# Reading the surface of a CheY-like receiver domain, one edit at a time

The target is a CheY chemotaxis protein, or a CheY-like receiver domain, from the bacterium Algoriphagus. Domains of this family act as switches in bacterial signaling, turned on by phosphorylation. The binder is a nanobody, a single antibody domain that makes its contacts here through three loops, CDR1, CDR2 and CDR3. Every structure and every binding outcome below was computed, and none was measured in a laboratory.

The site is centered on one target helix, running from Leu10 to Leu22. It offers a greasy strip (Leu10, Leu11, Ala14, Ala21, Leu22) edged with polar Gln13, Ser17 and Gln18. To one side lie His31 and the acids Glu33 and Glu37; to the other, His111 and Lys115.

Residues are numbered sequentially along each chain, without antibody numbering schemes.

Target sequence: MQILLIEDDLLEQARFSQTLALLHFEIIIIHAEDGQEALDILTTAKTLPNLILLDLNMPRLNGIEFLKKIRTMPNLKLIPVVVFSTSTNLSDINSCYELGIASFIQKPFDHKLYKETVKSLINYWSIRTLHTITPK

Starting nanobody: EVQLVESGGGLVQPGGSLRLSCTASGMDLLGYVLGWYRQAPGNQRELAATINHHGRAKYADSVKGRFTISRDKNTVYLQMNSLKPEDTAVYYCHLVFFTEDFEELEYWGQGTQVTVSS

Structure prediction before any mutation:
Amino acid sequence: MQILLIEDDLLEQARFSQTLALLHFEIIIIHAEDGQEALDILTTAKTLPNLILLDLNMPRLNGIEFLKKIRTMPNLKLIPVVVFSTSTNLSDINSCYELGIASFIQKPFDHKLYKETVKSLINYWSIRTLHTITPK
Amino acid sequence: EVQLVESGGGLVQPGGSLRLSCTASGMDLLGYVLGWYRQAPGNQRELAATINHHGRAKYADSVKGRFTISRDKNTVYLQMNSLKPEDTAVYYCHLVFFTEDFEELEYWGQGTQVTVSS
Repeated sequence: MQILLIEDDLLEQARFSQTLALLHFEIIIIHAEDGQEALDILTTAKTLPNLILLDLNMPRLNGIEFLKKIRTMPNLKLIPVVVFSTSTNLSDINSCYELGIASFIQKPFDHKLYKETVKSLINYWSIRTLHTITPK
Repeated sequence: EVQLVESGGGLVQPGGSLRLSCTASGMDLLGYVLGWYRQAPGNQRELAATINHHGRAKYADSVKGRFTISRDKNTVYLQMNSLKPEDTAVYYCHLVFFTEDFEELEYWGQGTQVTVSS
């Protein structure tokens, strides 16, 4: 399984990848620090990710703009997006769901809960039937 | 026990260059951020540059284009070019990592003085 992680914080990138390693998940993680880098990756990739994890706590509104852009692109619009963020802003949550995210998951600060949240997320998406898109 | 070993500080003229190094030893690190913060007299400690174990880096705006951070395993290097008097500070190596029990641990080096004389 291949995940595109959109996260600008270097420590949060490290925490996610270490959590997968300690849980013994062999998941390929592709990193992007903002929506533009994520879009560049998705438009040039030979193999598309099975899941996009999106953090909204970035220096710009790139997350919402990124969602708007990929939802207009036939080869990308069906890729499931899970928002994984510390935000509890109802406006952000509503906007993301209007843009067709699969889920909005609040990122826990508790280490134990973070581990269990990541475990549940990976287990769920590993058993899902996912579309395959031929890159352009 | 994790230990941070710093080197490379000193006195340099404006426009000069220095290279700092910091080695994190004492355990194998799975996930980390390692890099440099700096503190001028009377100021708060601020980020200069950091890098994670994936090789992704962040820079303070004040040093972009002049400083380059790089890593080789658990050692980070800060190449500082075109140094200015405002770069004068104590530079602290900084490590953050997570234990196998997901505890976040933070270590600071002893600091190394960088002085850019006007």

In the starting model, CDR1 lays Leu30 and Val33 on the greasy strip. In CDR2, Asn52 bonds to Leu10 and Gln13, His54 meets Ser17 and His31, and Arg56 and Lys58 face the acids. In CDR3, Phe98 sits by Leu11, Arg15 and Gln18, while Phe102 nestles among Thr19, Leu22, His111 and Lys115.

1. What if CDR2 loses some of its polar reach while the end of CDR3 changes character? The variant is Asn52→Thr/Arg56→Asn/Glu103→Ile/Glu104→Lys. Asn52 hydrogen-bonds to the backbone of target Leu10 and to Gln13, Arg56 forms salt bridges with Glu33 and Glu37, and the two binder glutamates only graze the target near His111. Predicted binding is far weaker, and the model no longer settles on a trustworthy docking, so there are no new contacts to read. One likely factor is that neutral Asn56 cannot pair with the target's acids, though four edits came together.

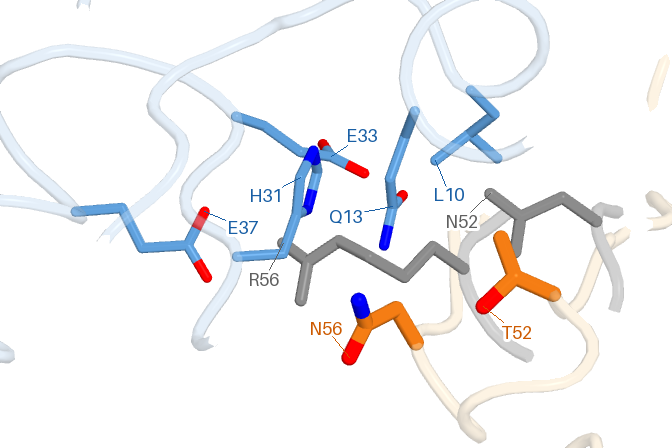
Close-up of Arg56→Asn and Asn52→Thr, old side chains gray and new ones orange, with target residues Leu10, Gln13, His31, Glu33 and Glu37 in blue. The close-ups each come from a single predicted structure, whose polar contacts are dashed; only those that persist from model to model count as bonds in the text.

2. Can position 56 carry the opposite charge? Here Arg56→Asp is joined by Leu30→Val, a trim to a CDR1 side chain that packs against target Gln18 and Leu22. Arg56 itself pairs with Glu33 and Glu37. The calculation strongly disfavors the pair, again without a reliable docked pose. An aspartate facing two glutamates should repel them, which probably matters here, but the smaller residue at 30 could also contribute.

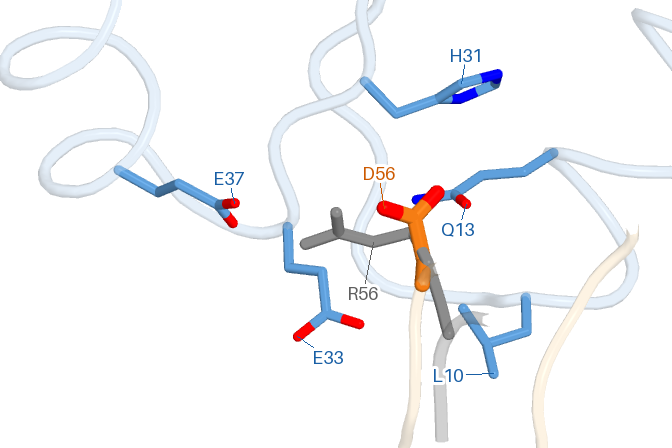
Close-up of Arg56→Asp, with target residues Leu10, Gln13, His31, Glu33 and Glu37.

3. Does position 54 need a polar side chain? His54 hydrogen-bonds to target Ser17 and His31 and also packs against His31; the single edit is His54→Ile. Predicted binding is stronger, and this variant becomes the running best. Ile54 gives up both hydrogen bonds but keeps its packing on His31, while neighboring Leu30 now packs on Ala21 and its backbone bonds to Gln18. The likely reason is that a greasy side chain suits this contact without leaving polar groups to satisfy.

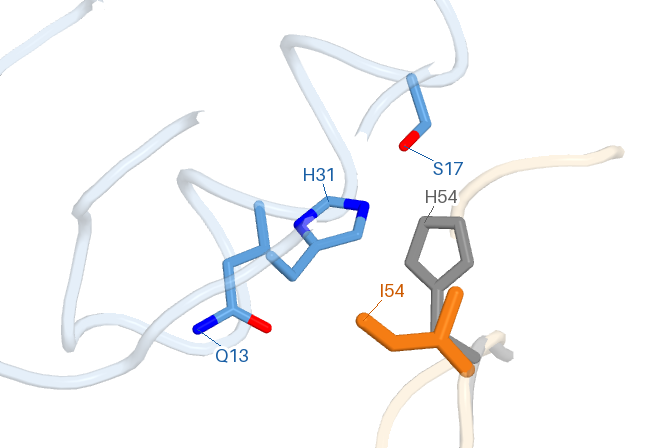
Close-up of His54→Ile, with target residues Gln13, Ser17 and His31.

4. How do a more flexible side chain in CDR1 and a new charge in CDR3 fare together? The edits are Leu30→Met/Thr99→Asp. Leu30 packs on target Ala21 and bonds to Gln18 through its backbone, while Thr99 merely brushes Leu22. The result is a gain: the calculation favors the pair, and both edits are carried forward. Yet Met30 and Asp99 make the same contacts as the residues they replace, and Lys58 even drops its bond to the backbone of Asp8. The contacts don't explain the improvement or say which edit earned it.

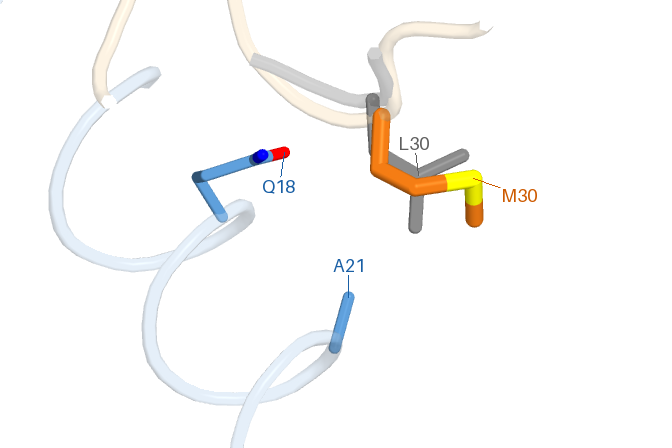
Close-up of Leu30→Met, with target residues Gln18 and Ala21.

5. What happens when edits touch all three loops at once? This variant is Gly31→Ile/Tyr32→Gln/Ile51→Pro/Phe98→Leu. Gly31 and Phe98 each bond to target Gln18 through their backbones, and Phe98 also packs on Leu11, Arg15 and His111; Tyr32 and Ile51 hardly meet the target. Predicted binding drops sharply, with no dependable pose. Proline is rigid and may disturb the CDR2 loop, but nothing here separates its effect from the others.

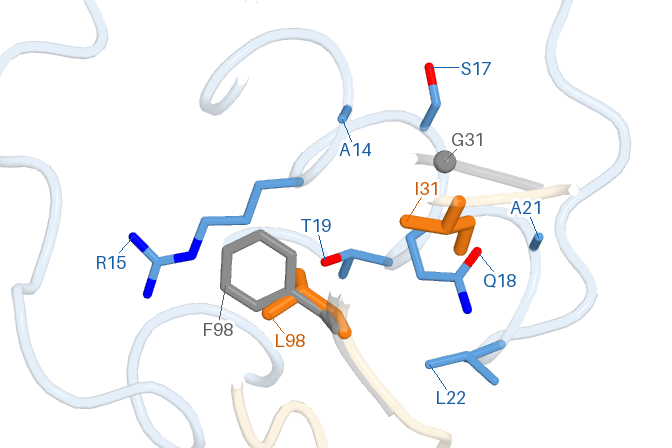
Close-up of Phe98→Leu and Gly31→Ile, the variant laid onto the earlier design's pose, with target residues Ala14, Arg15, Ser17, Gln18, Thr19, Ala21 and Leu22.

6. Could a small polar residue at 29 accompany a less charged CDR2? The edits are Leu29→Ser/Asn52→Thr/Arg56→Asn/Glu103→Ile. Leu29 and Glu103 are marginal, touching target Gln18 and His111 lightly. Asn52 bonds to Gln13 and the Leu10 backbone, and Arg56 holds Glu33 and Glu37. The variant is far weaker by prediction. This time the pose is readable: Ser29 gains a hydrogen bond to Gln18, but Thr52 keeps only its packing on Leu10, and Asn56 turns to Gln13 and His31. The lost salt bridges and hydrogen bonds probably outweigh the gain.

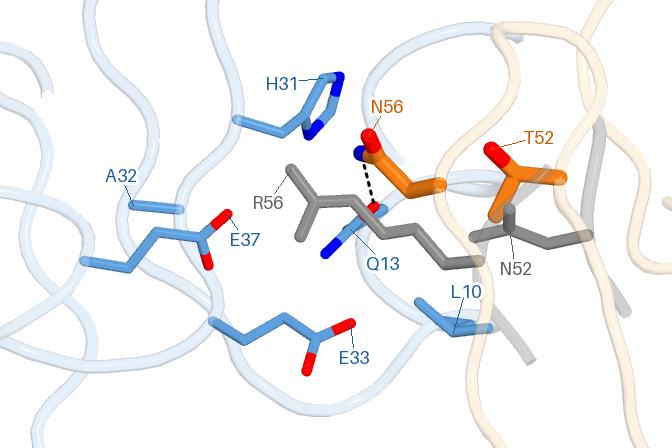
Close-up of Arg56→Asn and Asn52→Thr, with target residues Leu10, Gln13, His31, Ala32, Glu33 and Glu37.

7. How much does the greasy contact matter? Val33→Asp/Asn52→Tyr/Phe102→Ser/Glu104→Ala changes Val33, which packs on target Leu10 and Leu11, and Phe102, which packs among Thr19, Leu22, His111 and Lys115. It also replaces Asn52, with its bonds to Leu10 and Gln13, and the lightly placed Glu104. The calculation disfavors this heavily and finds no convincing pose. A charged aspartate beside two leucines is a plausible culprit, as is a small serine where a phenylalanine had been, but the edits cannot be separated.

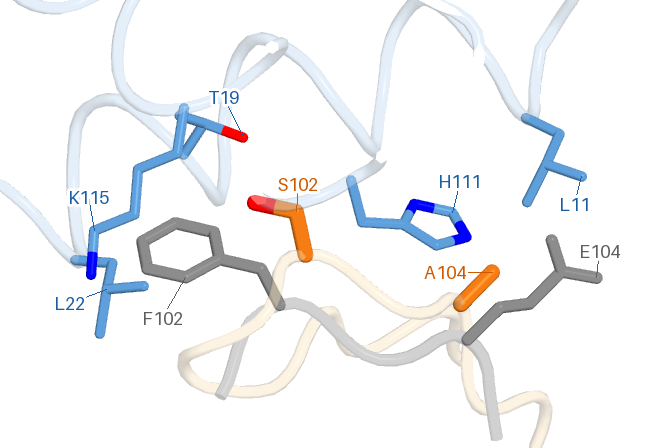
Close-up of Phe102→Ser and Glu104→Ala, with target residues Leu11, Thr19, Leu22, His111 and Lys115.

8. Is there room for an aromatic ring at 54? Ile54→Phe/Glu104→Met replaces an isoleucine that packs on target His31 and a glutamate that grazes Leu11 and His111. Predicted binding is essentially unchanged, so the running best stays. Phe54 does reach further, packing on Gln13, Ile29 and His31, and Arg56 adds contacts to His31, while Met104 touches no more than Glu104 did. Why the wider contact brings no benefit isn't clear from the model.

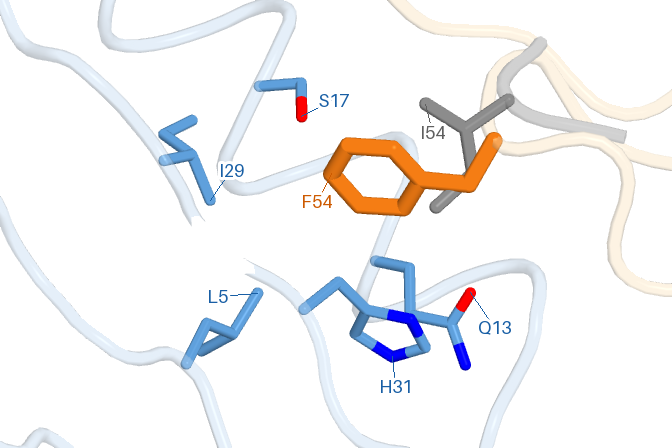
Close-up of Ile54→Phe, with target residues Leu5, Gln13, Ser17, Ile29 and His31.

9. Does a longer side chain help at 57, where Ala57 only skims target Leu10? The edit is Ala57→Met. The calculation sees no real difference, and the running best is kept. Met57 skims Leu10 just as alanine did, so the added length seems to find nothing new to hold.

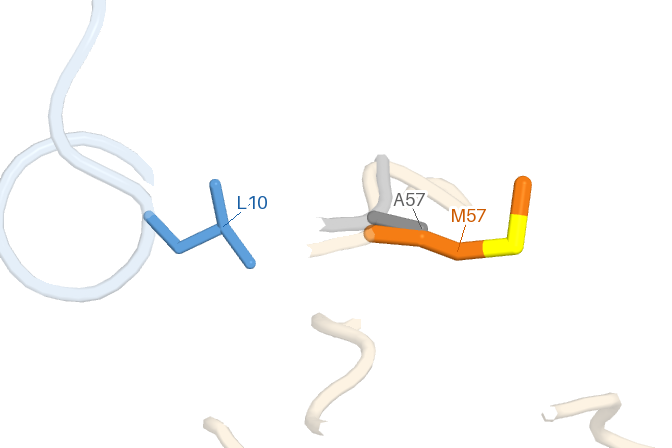
Close-up of Ala57→Met, with target residue Leu10.

10. What if two more greasy side chains face the helix? In Gly31→Ile/His53→Leu, the glycine bonds to target Gln18 through its backbone, and His53 packs on Ala14 and Ser17 and hydrogen-bonds to Ser17. Predicted binding is weaker. The binder shifts on the target: Ile31 packs on Leu11, Ala14, Arg15 and Gln18, and Leu53 on Ala14 and Gln18. Leucine cannot replace the hydrogen bond to Ser17, which may be part of the cost, along with Met30 leaving Ala21.

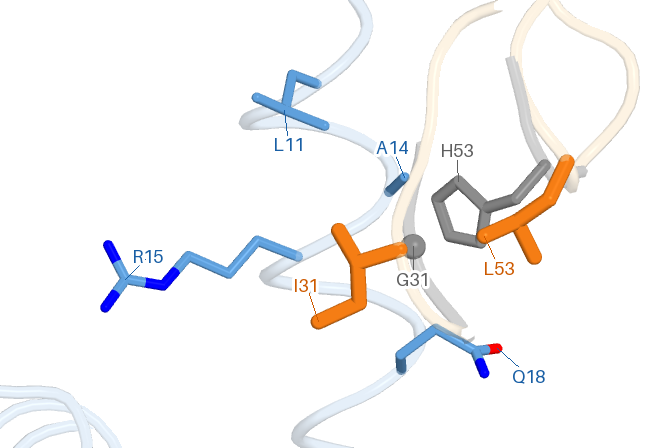
Close-up of Gly31→Ile and His53→Leu, the old binder laid onto the new pose, with target residues Leu11, Ala14, Arg15 and Gln18.

11. Would a bigger ring fill the pocket around 102? Phe102→Trp comes with Gly31→Leu/Ile54→Leu/Ala57→Gly. Phe102 packs on target Thr19, Leu22, His111 and Lys115 and bonds to His111 through its backbone; Gly31 has its backbone bond to Gln18, Ile54 packs on His31, and Ala57 skims Leu10. The outcome is a large loss in predicted binding. Trp102 gains a hydrogen bond to Thr19 but loses the backbone bond to His111, and Met30 lets go of Gln18 and Ala21. The bulkier ring may fit less comfortably, though the other edits could share the blame.

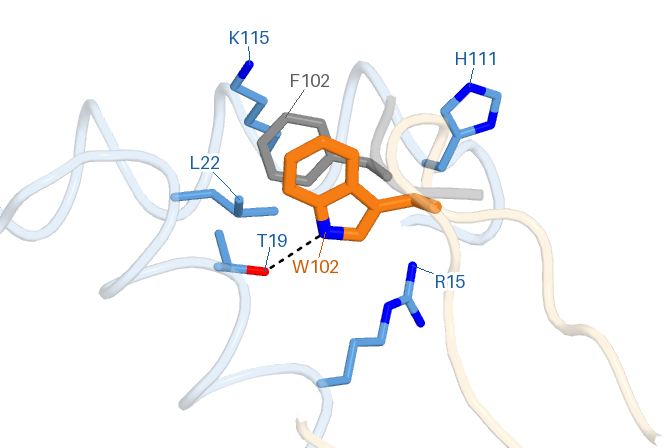
Close-up of Phe102→Trp, with target residues Arg15, Thr19, Leu22, His111 and Lys115.

12. Can Val33, packed on target Leu10 and Leu11, grow by a single carbon? The only edit is Val33→Ile. The calculation disfavors it. Ile33 still packs on both leucines, and His53 and Phe98 even pick up contacts with Gln13 and Gln18. The contact pattern therefore offers no explanation; a tight fit around valine is one possibility.

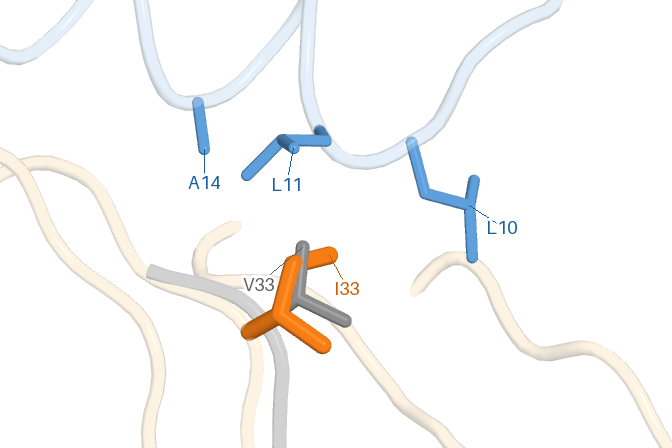
Close-up of Val33→Ile, with target residues Leu10, Leu11 and Ala14.

13. Will an acid do at position 52? Asn52→Glu is paired with Leu29→Val. Asn52 bonds to target Gln13 and the Leu10 backbone, whereas Leu29 barely meets Gln18. Predicted binding is much weaker, and no pose can be trusted. Glutamate is longer and negatively charged, and target Asp8 and Asp9 are close by, so repulsion is a reasonable guess, with the edit at 29 a lesser unknown.

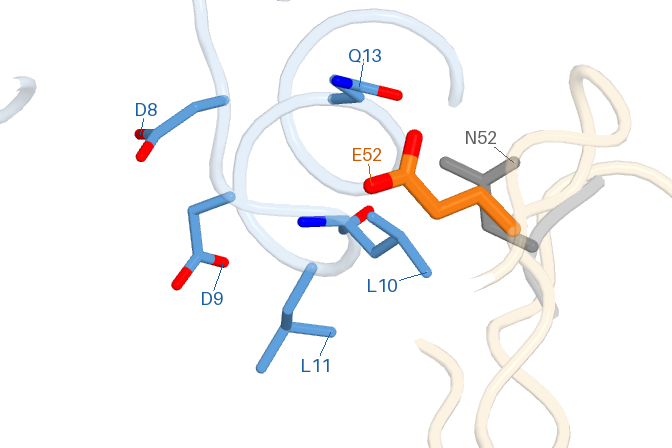
Close-up of Asn52→Glu, the variant laid onto the earlier design's pose, with target residues Asp8, Asp9, Leu10, Leu11 and Gln13.

14. What does a polar side chain do at 31? Gly31, which has only its backbone bond to target Gln18, is changed alone: Gly31→Asn. The prediction comes out level, so the running best is unchanged. Asn31 packs on Ser17 and Gln18 and hydrogen-bonds to Gln18, but Met30 loses its own backbone bond to Gln18 and its packing on Ala21. New contacts at 31 appear to be paid for next door.

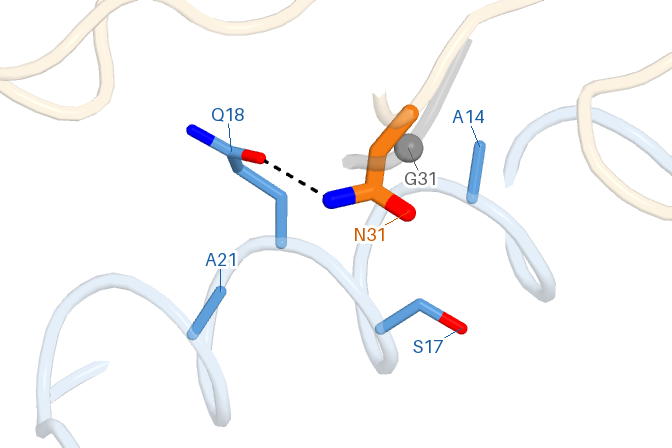
Close-up of Gly31→Asn, with target residues Ala14, Ser17, Gln18 and Ala21.

15. Does position 98 need its aromatic ring? Phe98→Leu is combined with Asp99→Thr, which restores the starting residue at 99. Phe98 packs on target Leu11, Arg15 and His111 and bonds to Gln18 through its backbone; Asp99 brushes Leu22. Predicted binding is weaker. Leu98 packs on Gln18 and His111 but loses Leu11, Arg15 and the backbone bond, and Met30 and Gly31 lose their bonds to Gln18 too. The smaller side chain probably covers less of the helix, though the change at 99 may also count.

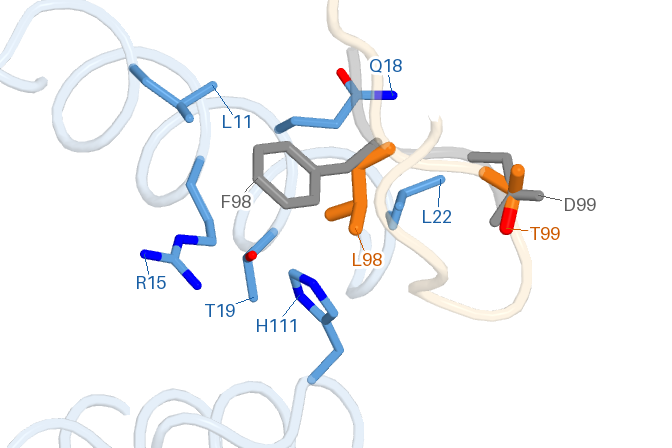
Close-up of Phe98→Leu and Asp99→Thr, with target residues Leu11, Arg15, Gln18, Thr19, Leu22 and His111.

16. Is any positive charge enough at 56, and can 102 be acidic? In Arg56→Lys/Phe102→Asp, the arginine pairs with target Glu33 and Glu37 and bonds to the His31 backbone, while Phe102 packs among Thr19, Leu22, His111 and Lys115. The calculation disfavors the variant. Lys56 keeps Glu37 but not Glu33. Asp102 finds a salt bridge with Arg15 and hydrogen bonds to His111, yet no longer packs on Leu22. Its new polar contacts seem not to make up for the greasy ones, but the two edits aren't separated.

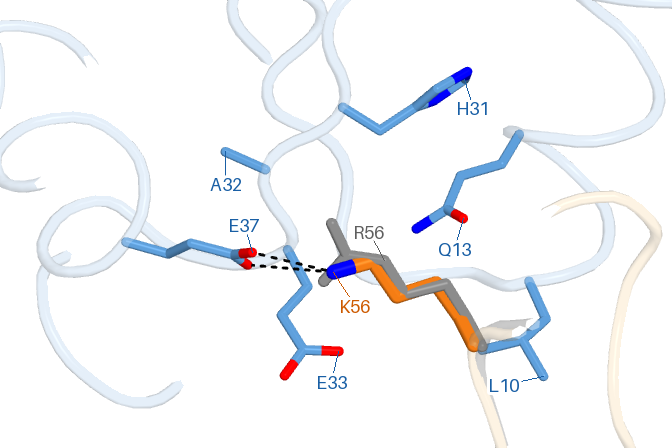
Close-up of Arg56→Lys, with target residues Leu10, Gln13, His31, Ala32, Glu33 and Glu37.

17. What if CDR1 gains both a polar residue and a ring, while 102 loses its ring? The edits are Leu29→Ser/Gly31→Phe/Ile54→Phe/Phe102→Leu. Leu29 barely meets target Gln18, Gly31 bonds to it through its backbone, Ile54 packs on His31, and Phe102 packs on Thr19, Leu22, His111 and Lys115. Predicted binding is stronger, and all four edits are carried forward. Ser29 hydrogen-bonds to Gln18, Phe31 packs on Ser17, Gln18 and Ala21, and Phe54 covers Gln13, Ile29 and His31. Leu102 keeps its predecessor's contacts and adds Gln18. The extra greasy surface probably helps, though Met30 loses its contacts and no single edit can claim the gain.

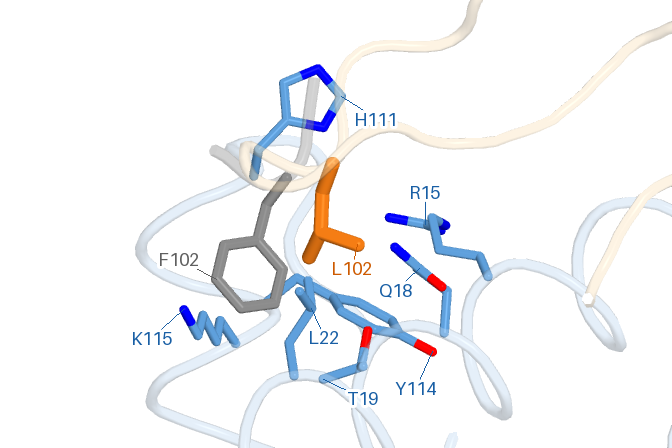
Close-up of Phe102→Leu, with target residues Arg15, Gln18, Thr19, Leu22, His111, Tyr114 and Lys115.

18. Could position 98 take a positive charge? Phe98→Arg is joined by Met30→Ile, at a position that now has no steady contact. Phe98 packs on target Leu11, Ala14, Arg15 and Gln18, with a backbone bond to Gln18. Predicted binding is weaker, and the running best stands. Arg98 lies close to Arg15, like charge against like, and touches little else; Asp99 loses its backbone bond to Gln18, while Glu100 gains one to Lys115. Repulsion and lost greasy packing are the probable reasons.

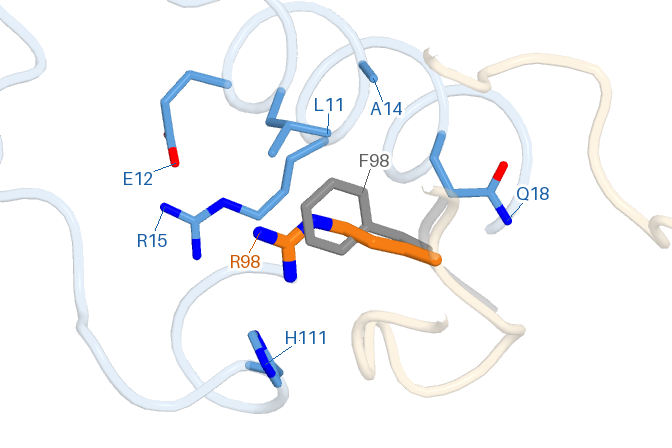
Close-up of Phe98→Arg, with target residues Leu11, Glu12, Ala14, Arg15, Gln18 and His111.

The best design overall is therefore the one with Ser29, Met30, Phe31, Phe54, Asp99 and Leu102. Its predicted binding is far stronger than that of the starting nanobody.

Final nanobody: EVQLVESGGGLVQPGGSLRLSCTASGMDSMFYVLGWYRQAPGNQRELAATINHFGRAKYADSVKGRFTISRDKNTVYLQMNSLKPEDTAVYYCHLVFFDEDLEELEYWGQGTQVTVSS

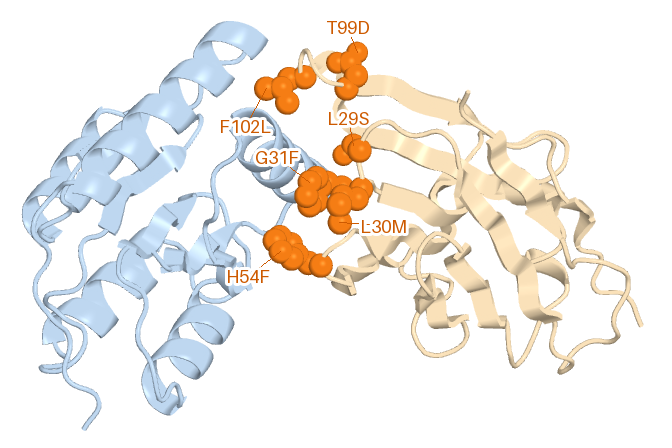
The whole final complex, target in pale blue and binder in pale orange, with the side chains that differ from the start shown as orange spheres.

What does this target want from a binder? The predictions favor a greasy center with well-placed polar contacts around it. At 33, valine suits target Leu10 and Leu11; isoleucine alone is disfavored, and aspartate appears only in a failed combination. At 98, phenylalanine covers the helix around Leu11 and Arg15, and variants with leucine or arginine there all do worse, though always alongside other edits. At 54, a greasy side chain against His31 is preferred to histidine. Isoleucine shows this on its own, and phenylalanine is at least tolerated.

Around that center, Arg56 answers Glu33 and Glu37. Every variant that replaces it loses predicted binding, so keeping arginine is the safer choice, even though no edit there was tested alone. The same caution applies to Asn52, whose side chain bonds to Leu10 and Gln13.

Positions 31 and 102 depend more on context. Phenylalanine at 31 and leucine at 102 belong to the best design, but they arrived together. Asparagine at 31 is neutral, while isoleucine and leucine there appear only in weaker variants. At 102, serine, tryptophan and aspartate also appear only in weaker variants. Serine at 29 can bond to Gln18, but it occurs in both a losing and a winning combination, so it cannot carry a design by itself.

What to avoid, on these predictions, is negative charge facing Glu33 and Glu37, positive charge beside Arg15, and trading the CDR2 polar contacts for bulk or grease. A new contact is no guarantee either: several variants gain one and still bind no better by calculation.